# Computed edits to an antibody Fv against a cyanobacterial DUF4160 protein

## Starting design

The target is a DUF4160 domain-containing protein from Cyanophyceae, and the binder is an antibody Fv with one heavy-chain and one light-chain variable domain. Every structure and every outcome here comes from a structure prediction model; no assay has measured any of them. Residues are numbered sequentially along each chain.

Target sequence: MPTILYIRGWRLFFYSNEGTEPIHIHAQKAEKDCKYWLNVASYEIQEAYSYNMSGKDTREVRKIILQNFDDIVEEWERVFGGQ

Starting binder sequence: VH: QVQLVQSGAEVKKPGSSVKVSCKASGGTFDGYIVGWVRQAPGQGLEWVGSVLPDLDMTNYARKFQGRVTITADKSSNIAYMELTSLRFEDTAVYYCARSAARIFSPPPPPSLSDMDVWGQGTTVTVSS VL: QSALTQPPSASGSPGQSVTISCTGTYNKFGFKRNVSWYQQHAGKVPKLMIFENSKRPSGVPDRFSGSKSGNTASLTVSGLQAEDEADYYCSSLSGSPLNKVFGGGTKLTVL

Here is the predicted structure of the unmutated complex.
Amino acid sequence: MPTILYIRGWRLFFYSNEGTEPIHIHAQKAEKDCKYWLNVASYEIQEAYSYNMSGKDTREVRKIILQNFDDIVEEWERVFGGQ
Amino acid sequence: QVQLVQSGAEVKKPGSSVKVSCKASGGTFDGYIVGWVRQAPGQGLEWVGSVLPDLDMTNYARKFQGRVTITADKSSNIAYMELTSLRFEDTAVYYCARSAARIFSPPPPPSLSDMDVWGQGTTVTVSS
Amino acid sequence: QSALTQPPSASGSPGQSVTISCTGTYNKFGFKRNVSWYQQHAGKVPKLMIFENSKRPSGVPDRFSGSKSGNTASLTVSGLQAEDEADYYCSSLSGSPLNKVFGGGTKLTVL
């Protein structure tokens, strides 16, 4: 599981077996866990699921993903783009 | 239905600051991106910066970093752009604009890239 | 880092078609982002004419059309009318949904 970013206690990463799915990102902090789909053309994200996430946690993670959107896309393409 | 109404024209001296307001009437900034775009006389459109109030998230164009502050107050539906250390080349019309779609709406919005509602513009003149 | 290049001017006669190009020089992802087009008459606020590369907002005539291929977006104005004389700007996002880029603008003259 390559870690893409570690910001304010959030670990952003991909699972190695999910490269055939649409582009997305996982985020974890302690027992908190979520997954977001990325729409590259529109710079939009959509929650796939969340676990143990408060409203504050959700806002923080969404901000981190949006601020690092292009880096996440770049890393996805680096890791899975040869498949 | 939504209208963006900006504060009136300003005449400022070099080295001073200006703060332009933008109020949403008949609508809201809640869930939307608010952008600021300027246009110097005879020149093209230039992005200054944007804010997403829901996430307290801002981005500024590189040339304005350190001199611009963009904020929004969701409760009053007023956004602000403050530009400090004014120069003669900051003379321009400053527009606020709101994104066409709400972020995180169920179902997900189709696009946030487009500004379809614009304020009337605020002329800022920097002269000695 | 990102730039959108437009020709500074374009012209056509009434009834003809004109195409304005917008070429992107983005990061290594190329020009994958949606492009929008704005029309601005002298002394007026900009008006959104095309979004998501080719879609028209309500109230925009279908003689305005957009397309994108590779690193180039195009705005085509068919059946030119005198009122189409304006400045046209392409725009896109780069890096985040809050980082907007405008092209330098194209002055369209109706001859």

The modelled binder sits across two parts of the target: a strand with its preceding loop (Val40 to Gln46) and a helical surface (Arg59 to Glu74). In the second heavy-chain loop, Leu55 packs against target Arg59, Arg62 and Lys63, Met57 covers Lys63 and Leu66, and the backbones of Leu55 and Asp56 hydrogen-bond to Lys63. In the third, Phe104 rests on Ile45 and Arg62, while Ser111 and Leu112 make backbone hydrogen bonds to Glu44.

The light chain brings charge. Lys28 forms a salt bridge with target Glu74, and Arg33 forms one with Asp70 while also hydrogen-bonding to Val40 and Tyr43. Phe29 packs on the helix, Asn34 pairs backbone to backbone with Ala41, and Leu93 and Pro97 lie against Tyr43.

Each trial below is compared with the best design so far, called the reference.

## 1. Heavy-chain position 57 and light-chain position 34

The predicted outcome of heavy-chain methionine 57 to valine with light-chain asparagine 34 to serine is a large loss of binding to the target. The reference stays. Met57 packs on target Lys63 and Leu66, and Asn34 on Ala41. With both edits the model no longer settles on a placement, so no new contacts can be read. Both replacements are smaller, which probably costs packing, but the trial cannot separate them.

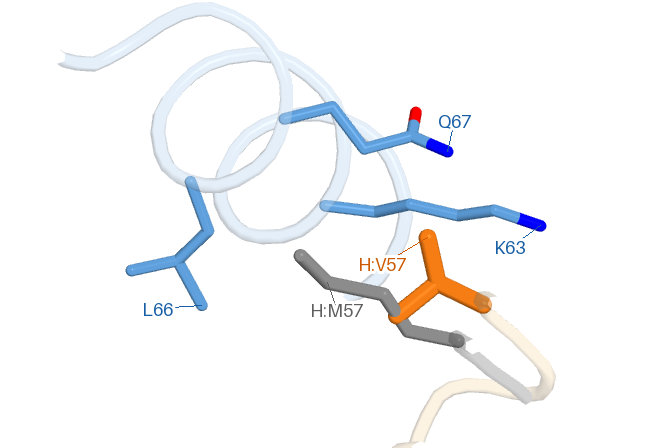
Heavy-chain methionine 57 (gray) to valine (orange), with target Lys63, Leu66 and Gln67 in blue. These views use one predicted model apiece and draw its polar contacts as dashes; the text follows the consensus of the predictions, so the two can differ.

## 2. Heavy-chain positions 52 and 57

Binder with heavy-chain leucine 52 to phenylalanine and methionine 57 to serine: a far weaker predicted hit than the reference, which is kept. Leu52 only grazes target Leu66, whereas Met57 packs on Lys63 and Leu66. The edited complex has no dependable placement. Serine is short and polar, so lost greasy contact at 57 is a likely contributor, though the bulkier residue at 52 may share the blame.

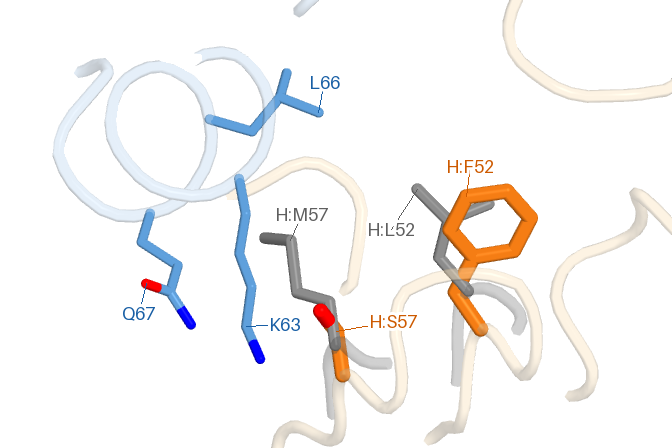
Heavy-chain methionine 57 to serine and leucine 52 to phenylalanine, near target Lys63, Leu66 and Gln67.

## 3. Heavy-chain position 104 and light-chain position 34

Think of heavy-chain phenylalanine 104 to glutamate with light-chain asparagine 34 to tyrosine as a predicted upgrade to binding. Both edits carry forward into a new reference. Glu104 loses the packing that Phe104 had on target Ile45 and Arg62. Tyr34 keeps the backbone pairing with Ala41 and extends its packing to Ser42, and light-chain Ser96 gains a backbone hydrogen bond to Tyr43. The larger tyrosine side chain plausibly helps, but the edits were not tested apart.

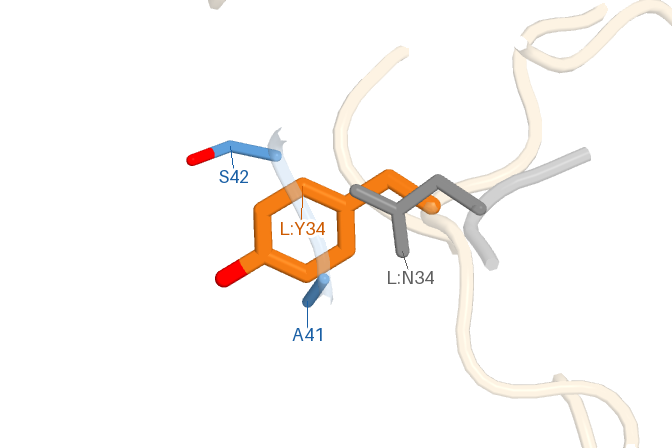
Light-chain asparagine 34 to tyrosine, beside target Ala41 and Ser42.

## 4. Light-chain position 32

The model suggests that light-chain lysine 32 to tyrosine leaves affinity for the target lower than before. The edit is dropped. Lys32 packs on target Val40; Tyr32 makes only slight contact with Val40 and Ala41. The aromatic ring seems a poorer fit here than lysine's long, flexible chain.

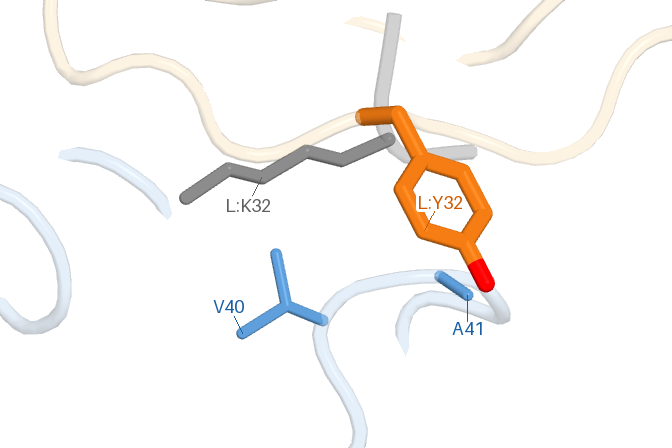
Light-chain lysine 32 to tyrosine, with target Val40 and Ala41.

## 5. Heavy-chain position 55, light-chain positions 29 and 96

The sequence containing heavy-chain leucine 55 to phenylalanine, light-chain phenylalanine 29 to tryptophan and light-chain serine 96 to threonine is predicted to bind the target much more loosely. The reference is unchanged. In it, Leu55 packs on target Arg59, Arg62 and Lys63, Phe29 lies near Glu77, and Ser96 bonds to Tyr43 through its backbone. The variant gives no reliable placement. All three side chains grow, so crowding is possible, but no single edit can be held responsible.

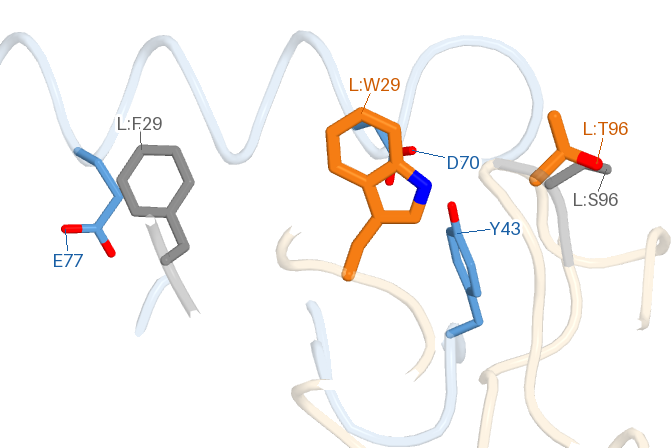
Light-chain phenylalanine 29 to tryptophan and serine 96 to threonine, laid onto the earlier design's pose, with target Tyr43, Asp70 and Glu77.

## 6. Heavy-chain positions 55 and 56

Bearing the heavy-chain leucine 55 to tyrosine and aspartate 56 to glutamine substitutions, the binder is predicted to bind the target far less strongly. Neither is kept. Leu55 packs on target Arg59, Arg62 and Lys63, and the backbones of both residues hydrogen-bond to Lys63. That arrangement cannot be traced in the variant, whose placement is uncertain. Glutamine also removes a negative charge near a lysine, which may weaken the pairing; the share owed to each edit is unknown.

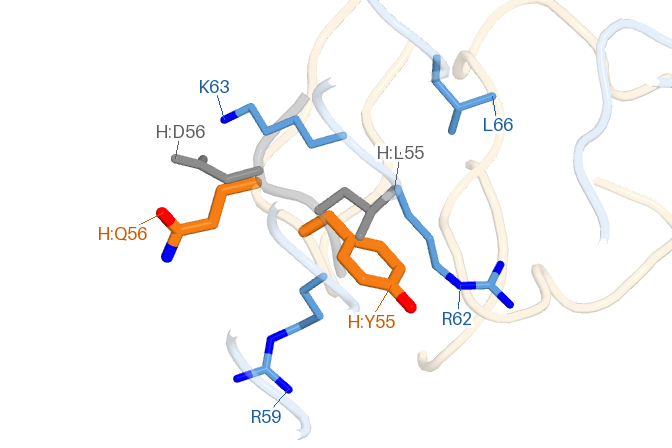
Heavy-chain leucine 55 to tyrosine and aspartate 56 to glutamine, laid onto the earlier design's pose, with target Arg59, Arg62, Lys63 and Leu66.

## 7. Heavy-chain position 55

The predicted outcome of heavy-chain leucine 55 to glutamine is a large loss of binding to the target, and the reference stands. This edit is alone, so the loss belongs to it. Leucine packs on target Arg59, Arg62 and Lys63; with glutamine, the model finds no trustworthy arrangement. Glutamine is polar, and probably gives up the greasy contact leucine makes with the carbon-rich stretches of those long side chains.

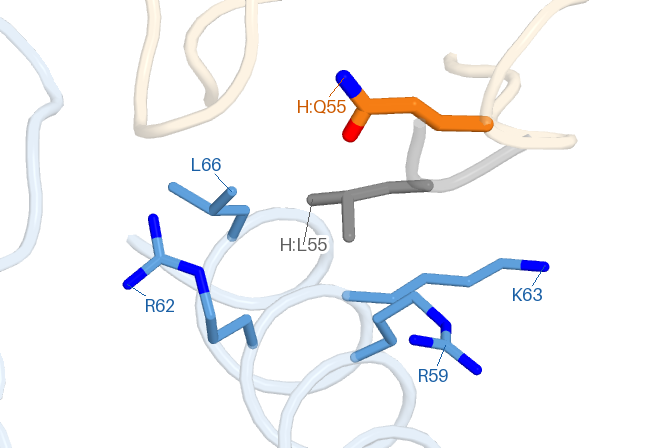
Heavy-chain leucine 55 to glutamine, with target Arg59, Arg62, Lys63 and Leu66.

## 8. Heavy-chain position 111

Binder with heavy-chain serine 111 to aspartate: a far weaker predicted hit than the reference, so serine remains. Ser111 has only light contact with target Ser42 and Glu44, and the variant's placement is unresolved. Small contact does not mean tolerance: aspartate puts a negative charge close to the negative Glu44, and repulsion is the likely cost.

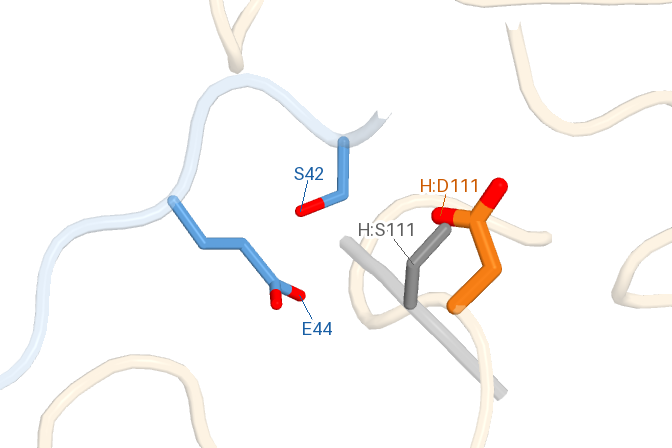
Heavy-chain serine 111 to aspartate, with target Ser42 and Glu44.

## 9. Heavy-chain position 54 and light-chain position 33

Think of heavy-chain aspartate 54 to asparagine with light-chain arginine 33 to leucine as a large predicted downgrade to binding. Both are set aside. Asp54 only brushes target Arg59. Arg33 does far more: a salt bridge with Asp70, hydrogen bonds to the Val40 backbone and to Tyr43, and packing on both of the latter. The variant has no settled pose. Leucine can offer neither the charge nor the hydrogen bonds, which probably matters most, although the edits arrive together.

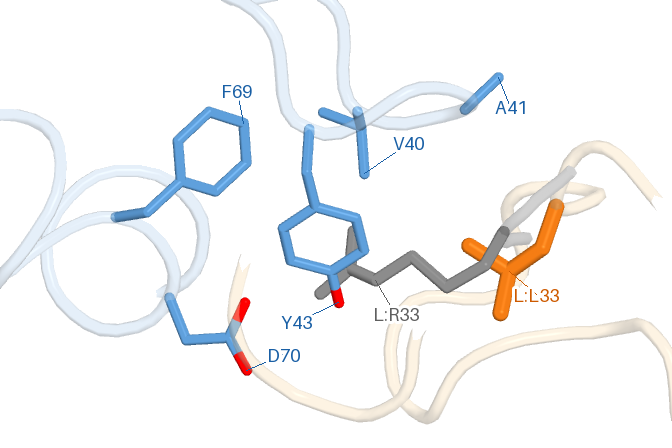
Light-chain arginine 33 to leucine, with target Val40, Ala41, Tyr43, Phe69 and Asp70.

## 10. Light-chain positions 34, 93 and 96

The model suggests that light-chain tyrosine 34 to phenylalanine, leucine 93 to glycine and serine 96 to arginine together leave affinity for the target much lower than before. The reference holds. Tyr34 packs on target Ala41 and Ser42, Leu93 packs on Tyr43, and Ser96 reaches Tyr43 through its backbone. The model cannot place the variant with confidence. Glycine has no side chain to cover Tyr43, a plausible part of the loss, but the three effects remain entangled.

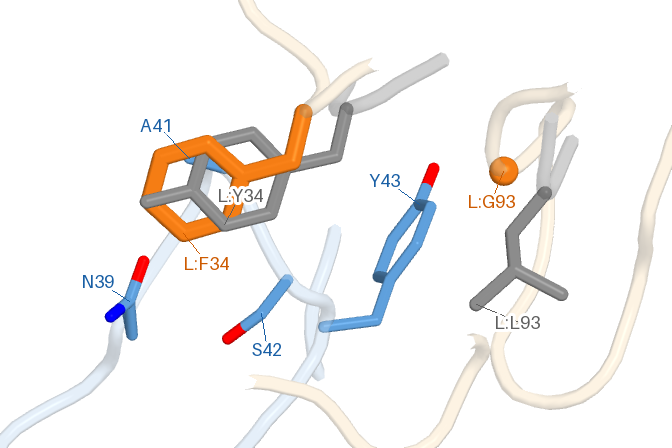
Light-chain tyrosine 34 to phenylalanine and leucine 93 to glycine, with target Asn39, Ala41, Ser42 and Tyr43.

## 11. Heavy-chain positions 55 and 56, light-chain position 94

The sequence containing heavy-chain leucine 55 to isoleucine, heavy-chain aspartate 56 to tyrosine and light-chain serine 94 to tyrosine is predicted to bind the target much more loosely. None of the edits is retained. Leu55 and Asp56 hold target Lys63 through their backbones, while Ser94 just reaches Tyr43. The variant's interface is undefined. Losing aspartate's negative charge beside Lys63 may contribute, but the trial does not isolate it.

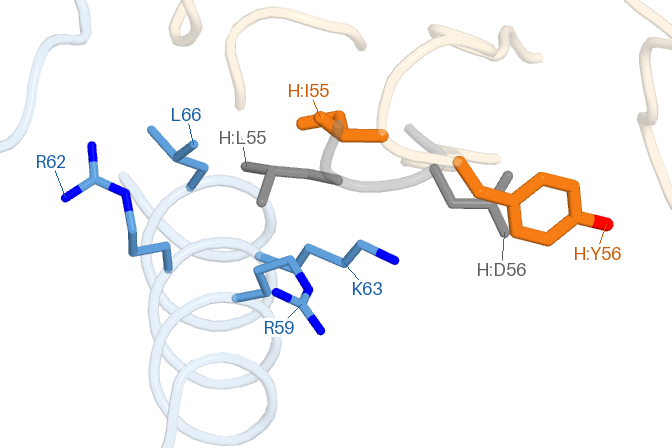
Heavy-chain leucine 55 to isoleucine and aspartate 56 to tyrosine, with target Arg59, Arg62, Lys63 and Leu66.

## 12. Light-chain position 97

Bearing the light-chain proline 97 to isoleucine substitution, the binder is predicted to bind the target far more strongly. The edit is carried forward in a new reference. Proline packs on target Tyr43 and Leu66; isoleucine keeps Tyr43 but exchanges Leu66 for Glu44. The backbone hydrogen bond from Ser96 to Tyr43 disappears, so the gain comes despite a lost bond. Isoleucine's branched shape probably suits the strand side of this site better.

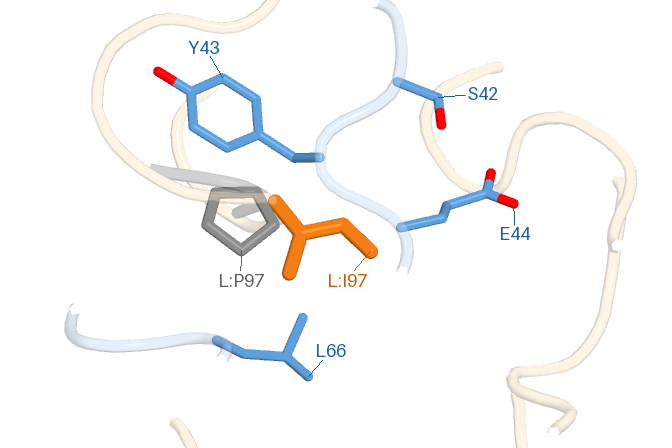
Light-chain proline 97 to isoleucine, with target Ser42, Tyr43, Glu44 and Leu66.

## 13. Light-chain position 97 again

The predicted outcome of light-chain isoleucine 97 to leucine is a loss of binding to the target. Isoleucine stays in the reference. Leucine packs on target Tyr43 and Leu66, giving up Glu44. The two side chains are equally greasy and contain the same number of atoms, so the difference probably lies in where they branch.

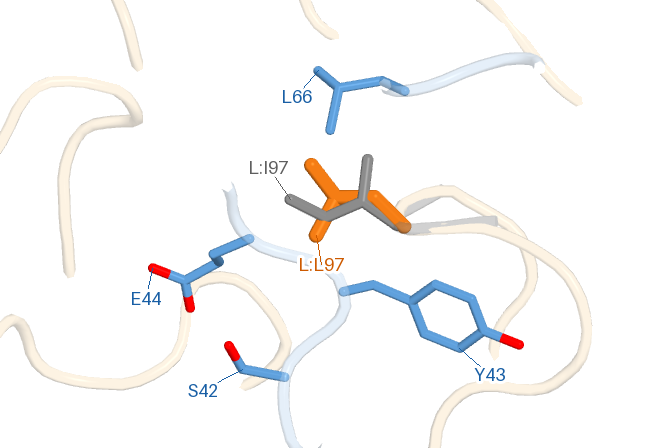
Light-chain isoleucine 97 to leucine, with target Ser42, Tyr43, Glu44 and Leu66.

## 14. Heavy-chain position 104, light-chain positions 31 and 100

Binder with heavy-chain glutamate 104 to phenylalanine, light-chain phenylalanine 31 to aspartate and light-chain lysine 100 to arginine: a stronger predicted hit than the reference. All three edits carry forward. Position 104 has only marginal contact with target Arg62 before and after, and positions 31 and 100 have no lasting contact either way. The visible change is next door, where heavy-chain Arg102 gains a salt bridge with Glu44 and Ile103 packs on it. Opposite charges make that gain sensible, but the contacts do not show which edit brings it about.

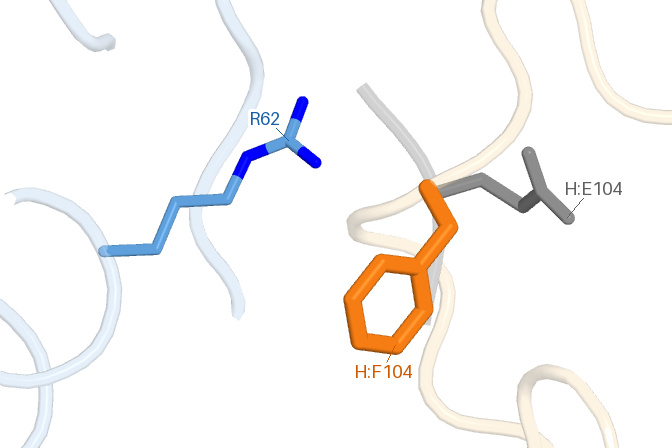
Heavy-chain glutamate 104 to phenylalanine, with target Arg62.

## 15. Heavy-chain position 55, alone

Think of heavy-chain leucine 55 to phenylalanine as a predicted downgrade to binding; leucine is retained. Phenylalanine actually touches more, packing on target Arg59, Arg62 and Lys63 with a backbone hydrogen bond to Lys63. Asp54 and Phe104 also gain contacts with the helix. In exchange, Asp56 loses its backbone bond to Lys63 and Ile103 its packing on Glu44. The larger ring may shift the neighboring loops, so that local gains do not pay for the losses.

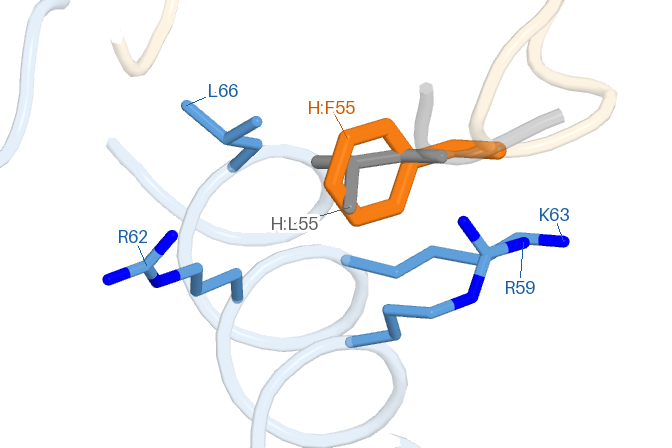
Heavy-chain leucine 55 to phenylalanine, with target Arg59, Arg62, Lys63 and Leu66.

## 16. Heavy-chain positions 104 and 113

The model suggests that heavy-chain phenylalanine 104 to isoleucine with serine 113 to phenylalanine leaves affinity for the target much lower than before. The reference is kept. Ile104 gains a backbone hydrogen bond to target Arg62, and Phe113 finds no stable partner. Meanwhile Arg102 loses its salt bridge with Glu44, and Ile103 its packing on Glu44 and Ile45. Losing that charge pair is a likely cost, whichever edit causes it.

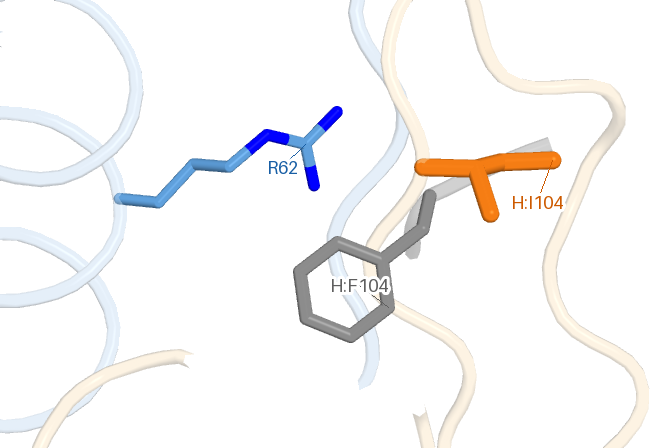
Heavy-chain phenylalanine 104 to isoleucine, with target Arg62.

## 17. Light-chain position 32 again

The sequence containing light-chain lysine 32 to methionine is predicted to bind the target much more loosely, and lysine stays. Methionine still packs on target Val40, so the local contact does not explain the result. Elsewhere, heavy-chain Arg102 loses all its contacts with Glu44, while Leu55 and Phe104 gain packing. Methionine lacks lysine's positive charge, which may matter in this acidic neighborhood, though no direct partner for Lys32 is seen.

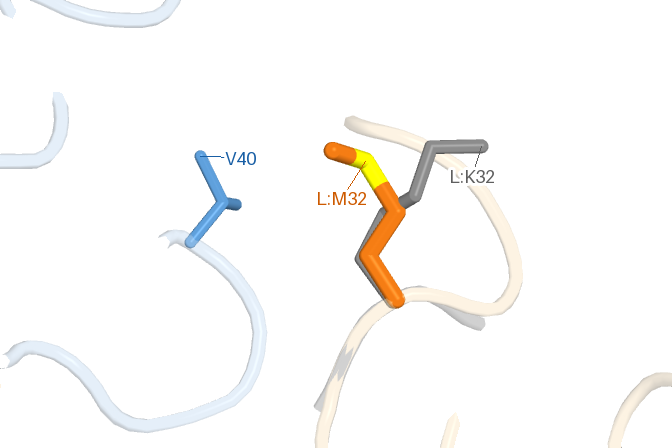
Light-chain lysine 32 to methionine, with target Val40.

## 18. Light-chain positions 34 and 97

Bearing the light-chain tyrosine 34 to aspartate and isoleucine 97 to proline substitutions, the binder is predicted to bind the target far less strongly. Neither edit is adopted. Asp34 keeps the backbone pairing with target Ala41 but loses Ser42; Pro97 returns to Tyr43 and Leu66, leaving Glu44. Heavy-chain Arg102 also lets go of Glu44, despite new contacts from Leu55 and Phe104. The smaller aspartate probably covers less surface, but the two edits cannot be weighed separately.

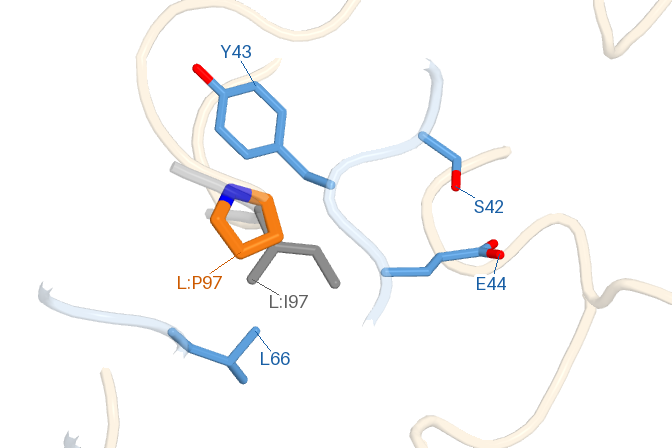
Light-chain isoleucine 97 to proline, with target Ser42, Tyr43, Glu44 and Leu66.

## Final design

The overall best is the reference set in trial 14, predicted to bind far more strongly than the starting design. Its heavy chain matches the start, since position 104 returns to phenylalanine; the light chain carries Asp31, Tyr34, Ile97 and Arg100.

Final binder sequence: VH: QVQLVQSGAEVKKPGSSVKVSCKASGGTFDGYIVGWVRQAPGQGLEWVGSVLPDLDMTNYARKFQGRVTITADKSSNIAYMELTSLRFEDTAVYYCARSAARIFSPPPPPSLSDMDVWGQGTTVTVSS VL: QSALTQPPSASGSPGQSVTISCTGTYNKFGDKRYVSWYQQHAGKVPKLMIFENSKRPSGVPDRFSGSKSGNTASLTVSGLQAEDEADYYCSSLSGSILNRVFGGGTKLTVL

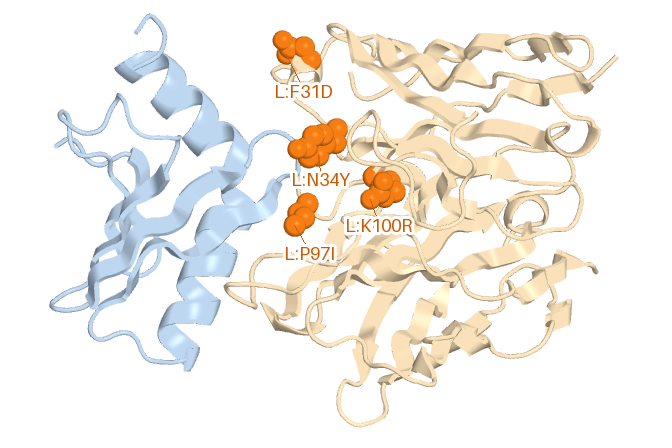
The whole final complex, target pale blue and binder pale orange, with side chains that differ from the start as orange spheres.

## What this target wants from a binder

The predictions favor a greasy, medium-sized side chain at heavy-chain 55, over target Arg59 and Arg62. Leucine serves best: glutamine and phenylalanine each lose when tested alone, and tyrosine and isoleucine appear only in losing combinations. Keeping Asp56 and Met57 beside it looks prudent, though their replacements were never tested singly.

Around target Glu44, the predictions favor positive charge and close packing, as Arg102 and Ile103 of the heavy chain provide. Added negative charge should be avoided, as aspartate at 111 suggests. Position 104 is unsettled: glutamate and phenylalanine each arrive in improved combinations, and isoleucine in a losing one.

On the light chain, isoleucine at 97 is the clearest lesson, since it beats proline and leucine in single edits. Lysine at 32 is favored over tyrosine and methionine. Arg33 is well matched to Asp70 and Tyr43, and Lys28 to Glu74, although Arg33 was replaced only alongside another edit and Lys28 never. Tyr34 and Leu93 supply packing on the strand and its loop, with the evidence again drawn from combined edits.

More contacts do not guarantee a better prediction. Several losing variants gain contacts on the helix while giving up those at Glu44, so a binder to this site is best judged on both surfaces together.